# Fitting a nanobody to a NUDIX hydrolase, swap by swap

A tryptophan sits in a helix on our target, with a leucine beside it and an arginine nearby. It offers a binder both a broad aromatic face and a hydrogen-bond donor. The target is a putative NUDIX family NTP pyrophosphohydrolase from Beutenbergiaceae, and the binder is a 121-residue nanobody.

Target sequence: MATVRSAALAVVRLREAGPEVLLGHMGGPLWTRRERSWSIPKGLYGDDEDPASAARRELAEETGYVWPQDRVLTDLGDFRVTSGKVARVYLGVERDPVPWAEADFVSNTFELEWPPRSGRVQSYPEIDRVEFCRFDRARDVLVAGQVPVVDAIEAALRG

Starting nanobody: QVQLVETGGGSVQAGDSLTLSCAASERIGLFYAMGWYRQVPGKEREPVAALFDEGDPKNYADSVEGRFTISRDNAKNTMYLRMSSLKPEDTAVYYCAALIRTRRGTLYYYWGQGTQVTVSS

Here is the predicted structure of the unmutated complex.
């Protein structure tokens, strides 16, 4: 039984009041009124793609944030986000001002028939809004399987 | 060509428990979402419980919260609905459903054929 693998890039900006991590709110009607509906930008990658390359690609596709090849990424390792699913997470640290702003935000889209059984296929963004979140807020709003990533980010920043 | 097969339906008395199973022909770890819907003749199919990718949040219809539990076993490619404290108003055909992402990025619904649950007074 093969494990499902995704790669993620956690962008952290260093602020005087404390670090903040870039999260995206998952798009589409299944997530509109749900708690824990925020995610670190991530997506599946195939055996042919390096996980760090996948993490950069997914960040760009889902937010428009291009992480330069010459900027360092810290490998935080694998996180078992649910049974049978593993996310490889990379940490990218930016000093303020960040070279990307919410006005630059753009997300790729997906199609979904909504309501179910209606025959109406609609297009939705993968991520419909973004926020740099303080870590306490991130722990409150992230999908539950990603909450441990915040602890790892925090540890890496101390080290 | 994803197939979903429900089992475990039947006739029970009010207060009984029943567990439905939904076996999938593909790895359920790849599914965007899975869930249970139910339908009473003459009414629209209504959501009962859902699992999202990454395991949370689980959602339940108000009418079943506290009584029904949705779960999955990825190794067996099976989703479950454990129904406790069953009531006559839970009588319905129960459908397993999955949302699966295609190569073009579209999420498509796949539906099982349904299993009848009948709860007598």
């Amino acid at each position: 039984m093969a494990t499902v693998r995704s790669a993620a890039l956690a962008v952290v900006r260093l602020r005087e009041a404390g670090p903040e991590v870039l999260l995206g709110h998952m798009g589409g009607p299944l997530w509109t009124r749900r708690e824990r509906s925020w995610s670190i930008p991530k997506g599946l990658y195939g055996d042919d793609e390096d996980p760090a390359s996948a993490a950069r690609r997914e960040l760009a596709e889902e937010t428009g944030y291009v992480w330069p090849q010459d900027r360092v990424l810290t490998d935080l390792g694998d996180f078992r986000v649910t049974s049978g699913k593993v996310a490889r997470v990379y940490l990218g640290v930016e000093r303020d001002p960040v070279p990307w702003a919410e006005a630059d935000f753009v997300s790729n889209t997906f199609e979904l028939e909504w309501p179910p059984r209606s025959g109406r296929v609609q297009s939705y963004p993968e991520i419909d809004r973004v926020e740099f979140c303080r870590f306490d807020r991130a722990r409150d709003v992230l999908v539950a399987g990603q909450v441990p990533v915040v602890d790892a980010i925090e540890a890496a920043l101390r080290g | 060509q994803v197939q979903l097969v429900e089992t475990g339906g039947g006739s029970v008395q009010a207060g009984d428990s029943l567990t439905l199973s939904c076996a999938a022909s593909e790895r359920i770890g790849l599914f965007y979402a899975m869930g249970w819907y139910r339908q009473v003749p003459g009414k629209e199919r209504e959501p009962v419980a859902a699992l999202f990718d990454e395991g949370d949040p689980k959602n339940y219809a108000d009418s079943v919260e506290g009584r029904f539990t949705i779960s999955r076993d990825n190794a067996k490619n099976t989703m479950y609905l454990r129904m406790s404290s069953l009531k006559p108003e839970d009588t319905a055909v129960y459908y397993c459903a999955a949302l699966i992402r295609t190569r073009r990025g579209t999420l498509y619904y796949y539906w099982g054929q349904g299993t009848q649950v009948t709860v007598s007074s």

Every structure and binding effect here is computed, and nothing has been measured. Numbering runs sequentially along each chain rather than following an antibody scheme. Each variant is made from, and compared with, the best design so far: the current lead.

## 1. F52L and N59D

How do F52L and N59D, both in CDR2, look for binding?

Result: Promising. Predicted binding improves, and this becomes the current lead.

Leu52 keeps phenylalanine's packing against target Leu30, Trp31 and Arg34. Asp59 turns a hydrogen bond with that arginine into a salt bridge. The charge pairing plausibly helps, though the swaps come together.

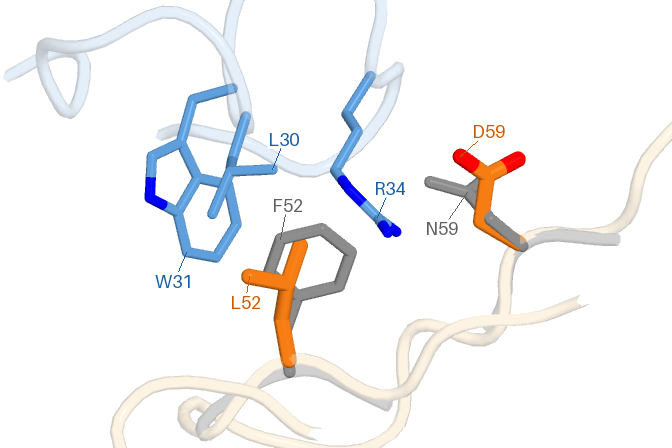
F52L and N59D beside target Leu30, Trp31 and Arg34, with old side chains gray, new ones orange and target residues blue. Each close-up shows one of several predicted models, with close polar atoms joined by dashes; a bond that most other predictions lack is treated as absent in the text.

## 2. F31E and L52V

Consider F31E in CDR1 with L52V. Does the pair raise, lower or preserve predicted binding?

Result: Lowers it.

The shorter Val52 still meets target Trp31 and Arg34 but no longer reaches target Leu30, a possible cost. Position 31 only grazes target Lys85 with either side chain.

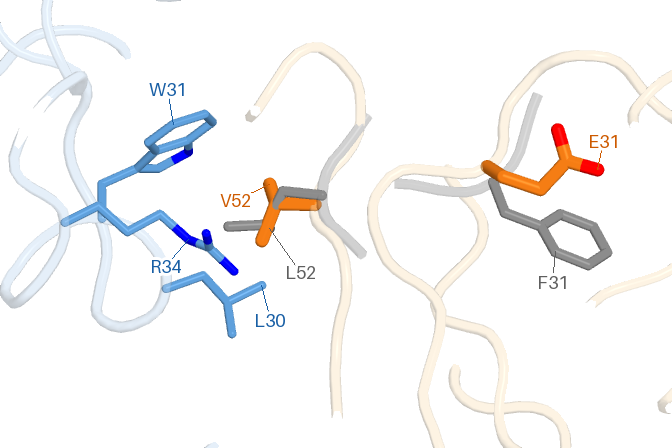
L52V and F31E, with target Leu30, Trp31 and Arg34.

## 3. K58R and Y109W

Is the K58R, Y109W variant predicted to bind less well than the current lead?

Result: No, better. It takes over as lead.

In CDR3, Trp109 retains tyrosine's contacts with target Glu113, Trp114 and Pro116 and adds Leu112. Its larger ring seems suited to this mostly nonpolar patch. Position 58 merely brushes target Arg34, before and after.

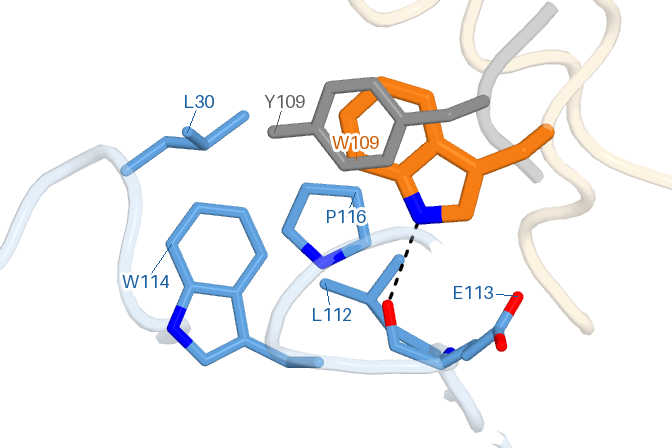
Y109W among target Leu30, Leu112, Glu113, Trp114 and Pro116.

## 4. G55Y and W109H

If we introduce G55Y and W109H, does predicted binding go down?

Result: Yes, it drops.

His109 hydrogen-bonds to target Glu113, but its smaller ring gives up Leu112. In CDR2, Tyr55 gains packing on target Val81, while neighbouring Glu54 loses target Met26 and Trp31. Either swap could be responsible.

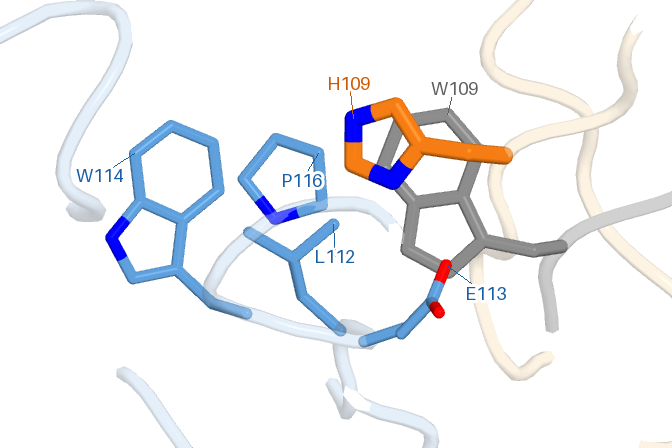
W109H with target Leu112, Glu113, Trp114 and Pro116.

## 5. L99I

Is the L99I variant expected to be a poorer binder?

Result: No, about equivalent. The lead stands.

Both isomers rest against target Leu112 from CDR3, so this hydrophobic contact appears indifferent to where the side chain branches.

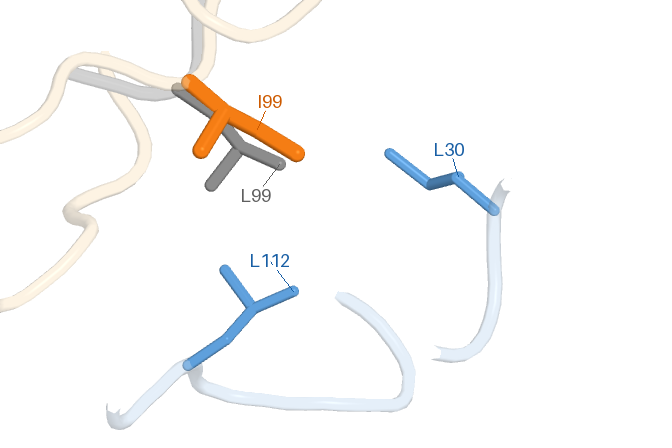
L99I near target Leu30 and Leu112.

## 6. P57Y

Compared with the current lead, does P57Y improve predicted binding?

Result: Yes, and the swap is kept.

Tyr57 in CDR2 preserves proline's packing on target Trp31 and Arg34 and adds a hydrogen bond to the backbone of Arg36. A ring tipped with a hydroxyl can do both jobs, which probably explains the gain. The nanobody's Glu54 also picks up a hydrogen bond to target Gln146.

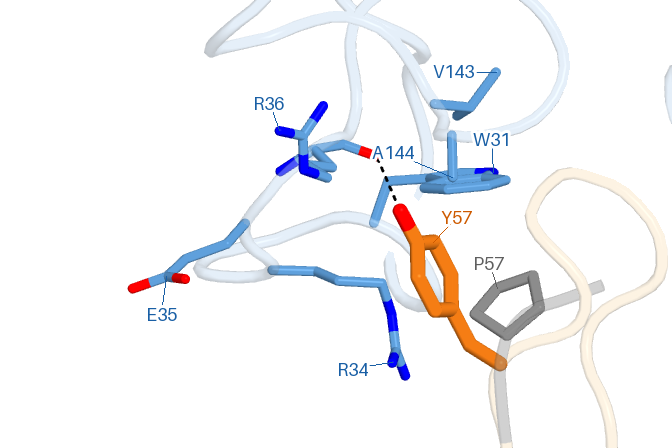
P57Y with target Trp31, Arg34, Glu35, Arg36, Val143 and Ala144.

## 7. L30G and G105S

How do L30G in CDR1 and G105S in CDR3 look?

Result: Unremarkable. Predicted binding is about unchanged, so neither is adopted here.

Gly30 gives up packing on target Val4, while Ser105 gains a backbone-to-backbone hydrogen bond with target Glu111. The effects may cancel, or both may be small.

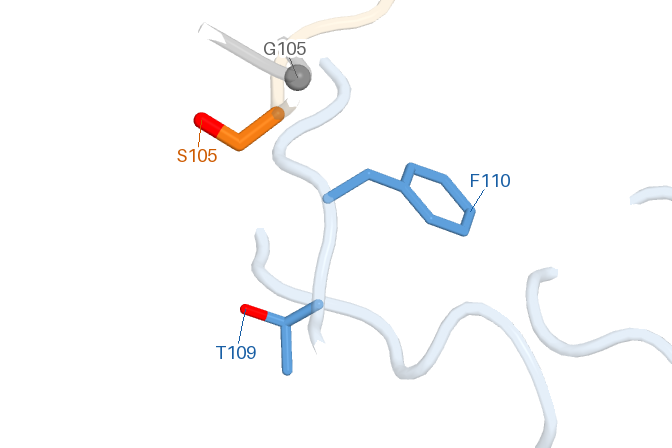
G105S beside target Thr109 and Phe110.

## 8. Y57E and L107P

Consider Y57E with L107P in CDR3. Does modelled binding rise, fall or hold?

Result: It falls sharply.

Glu57 loses tyrosine's packing and hydrogen bond, and puts a negative charge near target Glu35. Pro107, lacking a backbone NH, loses the backbone pairing with target Glu111, along with contact to Leu112. Both changes look damaging.

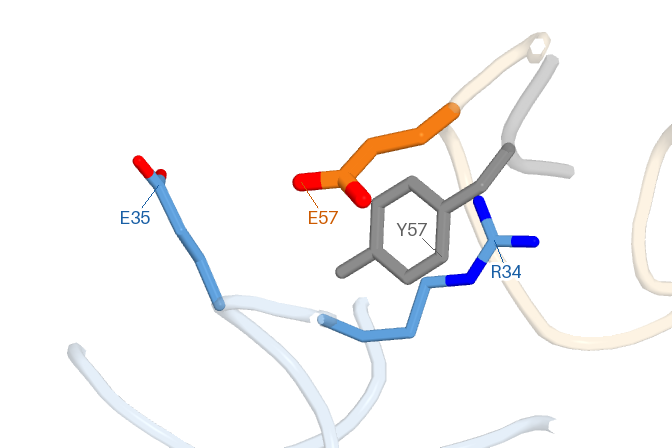
Y57E near target Arg34 and Glu35, with the old binder laid onto the new pose.

## 9. G55S and D59P

Does the G55S, D59P variant bind less well in the model?

Result: Yes, less well.

Pro59 cannot form aspartate's salt bridge with target Arg34, a likely cost. Ser55 settles against target Trp31, but adjacent Glu54 loses that tryptophan and its hydrogen bond to target Gln146.

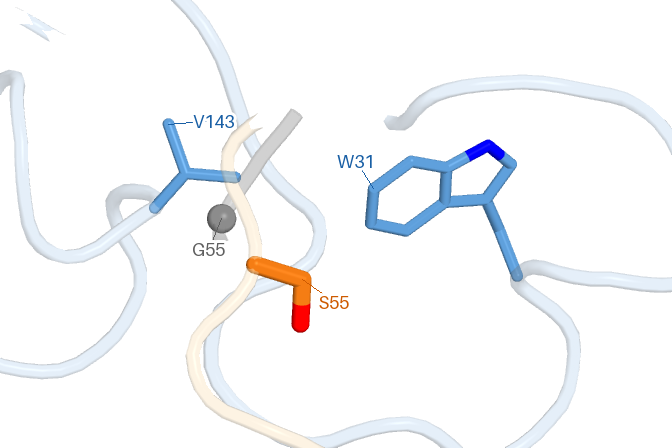
G55S with target Trp31 and Val143.

## 10. D53I, R104K and G105S

If we introduce D53I, R104K and G105S, does predicted binding go down?

Result: No, it goes up. All three join the lead.

In CDR3, Arg104 had no stable contact, whereas Lys104 forms salt bridges with target Glu58 and Glu61, despite the nearby positive Arg57. Ser105 pairs with the backbone of target Glu111. In CDR2, Ile53 trades a salt bridge with target Lys85 for packing on Thr82. No swap can claim sole credit.

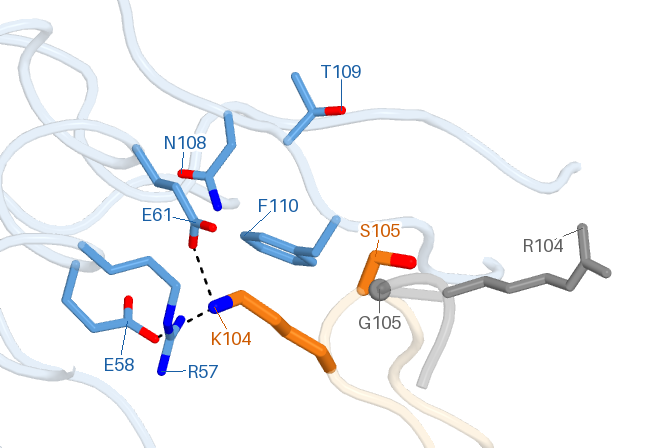
G105S and R104K with target Arg57, Glu58, Glu61, Asn108, Thr109 and Phe110.

## 11. W109N

Is the W109N variant a poorer predicted binder?

Result: Yes, far poorer.

Small, polar Asn109 loses the packing on target Leu112, Trp114 and Pro116, plus the hydrogen bond to Glu113's backbone. As a lone swap, this is the clearest evidence that the patch favors a large ring.

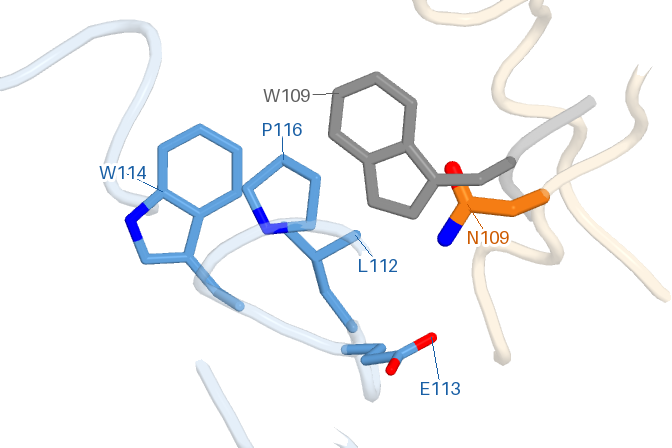
W109N facing target Leu112, Glu113, Trp114 and Pro116.

## 12. L52E and R58D

Against the current lead, do L52E and R58D improve computed binding?

Result: No, it declines.

Glu52 gains a salt bridge with target Arg34 but abandons the target's Leu30 and Trp31. Asp58 makes no lasting contact. The new charge pair may be poor compensation for lost hydrophobic packing.

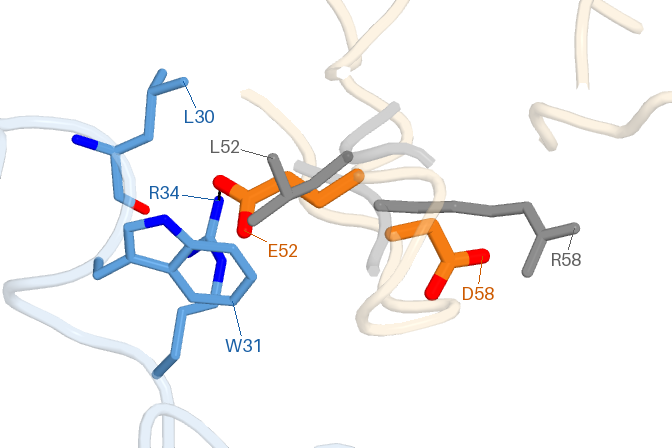
L52E and R58D with target Leu30, Trp31 and Arg34.

## 13. R58D, T106N and L107F

How does the combination of R58D, T106N and L107F look?

Result: Poor. Predicted binding deteriorates.

Phe107 keeps the backbone bond to target Glu111 and touches Leu112 as well as Phe110, while the nanobody's Trp109 loses Leu112. Position 106 stays peripheral, and Asp58 loses a faint contact with target Arg34. These contacts give no clear explanation.

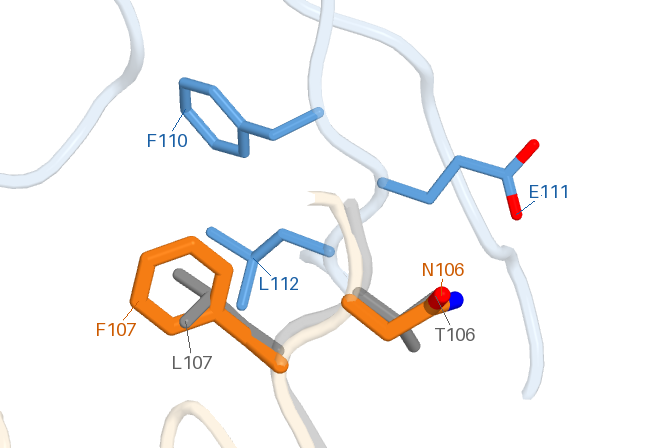
L107F and T106N along target Phe110, Glu111 and Leu112.

## 14. G29L, I53Q and T106I

Consider G29L, I53Q and T106I. Do they raise, lower or preserve expected binding?

Result: They roughly preserve it, and the lead stays.

Leu29 in CDR1 exchanges a backbone hydrogen bond to target Thr82 for packing on Val4 and Gly84. Gln53 lets go of target Thr82, and Ile106 hardly engages. Gains and losses may balance.

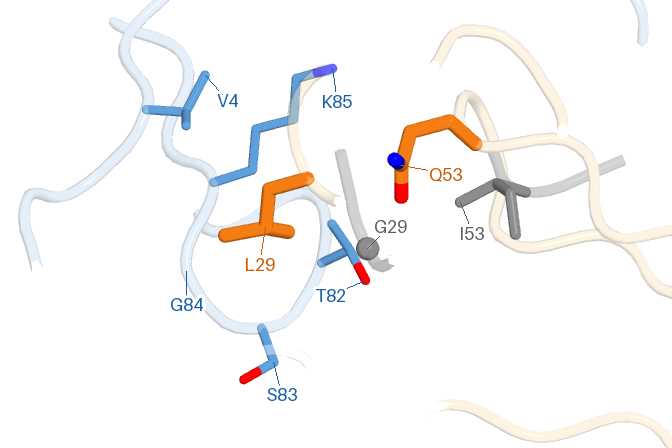
G29L and I53Q near target Val4, Thr82, Ser83, Gly84 and Lys85.

## 15. L52I

Is the L52I variant predicted to bind less well?

Result: No, about as well. Leucine stays.

Ile52 covers target Leu30 and Trp31, as leucine does, and adds Arg34. Unlike valine, it keeps the target's Leu30 within reach, suggesting that reach matters more than branching.

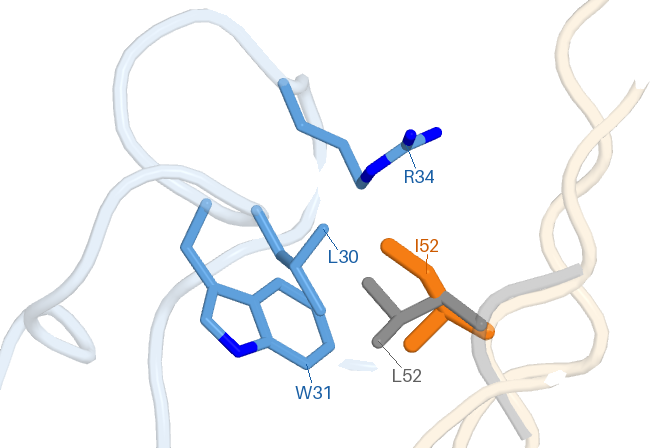
L52I against target Leu30, Trp31 and Arg34.

## 16. L30G, D59N and S105G

If we introduce L30G, D59N and S105G, does modelled binding go down?

Result: Yes, it drops.

Gly30 loses close contact with target Val4, Gly84 and Lys85. Asn59 forfeits the salt bridge to target Arg34, and Gly105 the backbone bond to target Glu111. Any of these losses could contribute.

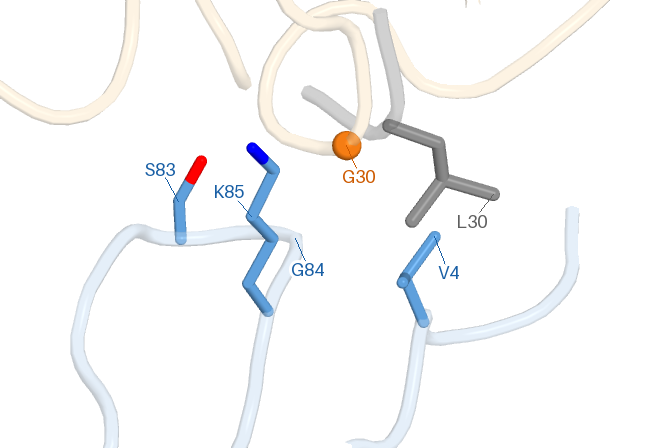
L30G beside target Val4, Ser83, Gly84 and Lys85.

## 17. G29Q, I53H and W109F

Is the G29Q, I53H, W109F variant expected to be a poorer binder?

Result: Yes, poorer.

Phe109 still covers target Leu112, Trp114 and Pro116 but loses the hydrogen bond to Glu113's backbone, perhaps for lack of a ring NH. His53 and Gln29 both loosen the hold on target Thr82, though Gln29 gains target Ala2, Val4 and Gly84. The blame may be shared.

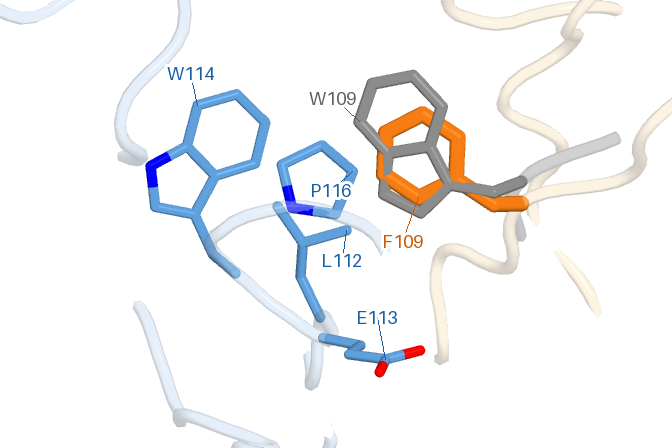
W109F with target Leu112, Glu113, Trp114 and Pro116.

## 18. L30T and G55Q

Compared with the current lead, do L30T and G55Q improve predicted binding?

Result: No, it declines.

The shorter Thr30 keeps target Val4 but loses Gly84 and Lys85. Gln55 packs against target Trp31 and Val143, yet the nanobody's contacts with target Thr82 and Gln146 disappear. A side chain at 55 may disturb its neighbours.

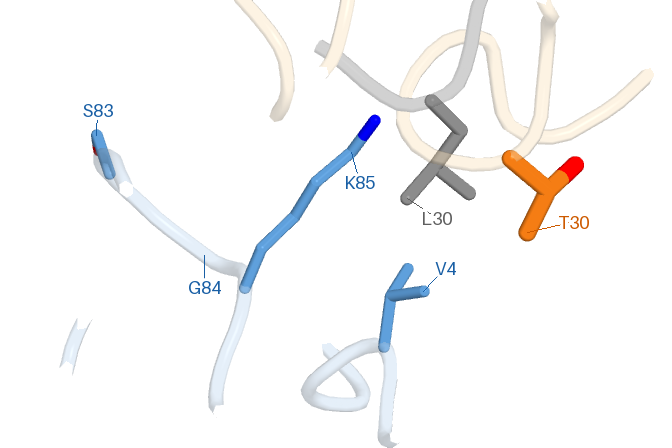
L30T near target Val4, Ser83, Gly84 and Lys85.

## What this target wants

The best design is variant 10, which carries F52L, D53I, P57Y, K58R, N59D, R104K, G105S and Y109W. It is predicted to bind far better than the start, with a confidently modelled interface.

Final nanobody: QVQLVETGGGSVQAGDSLTLSCAASERIGLFYAMGWYRQVPGKEREPVAALLIEGDYRDYADSVEGRFTISRDNAKNTMYLRMSSLKPEDTAVYYCAALIRTRKSTLYWYWGQGTQVTVSS

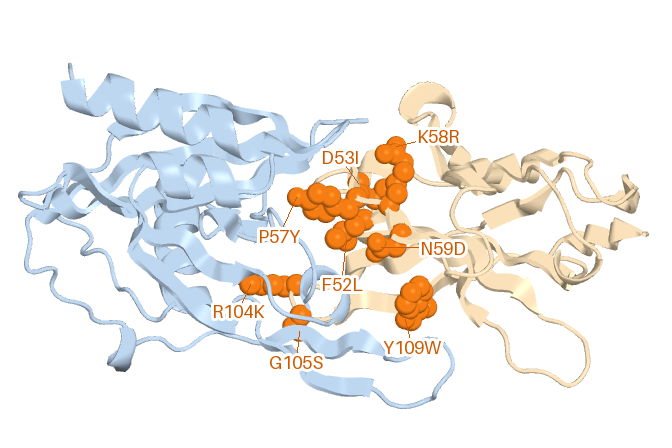
The final complex, with the target pale blue, the binder pale orange and side chains that differ from the start as orange spheres.

The predictions favor two anchors, each with direct support from a single swap. One is tryptophan at nanobody position 109, covering target Leu112, Trp114 and Pro116 while hydrogen-bonding to Glu113's backbone. The other is tyrosine at 57, lying on target Trp31 and Arg34 and bonding to Arg36's backbone.

Around them, leucine or isoleucine suits both 52 and 99. Combined swaps point more tentatively to aspartate at 59 for target Arg34, lysine at 104 for target Glu58 and Glu61, and backbone pairing from 105 and 107 to target Glu111.

The predictions argue most firmly against a small polar residue at 109. Glutamate at 57, proline at 107, valine or glutamate at 52, aspartate at 58 and replacements for Gly55 also look best avoided, although each appears only alongside other swaps.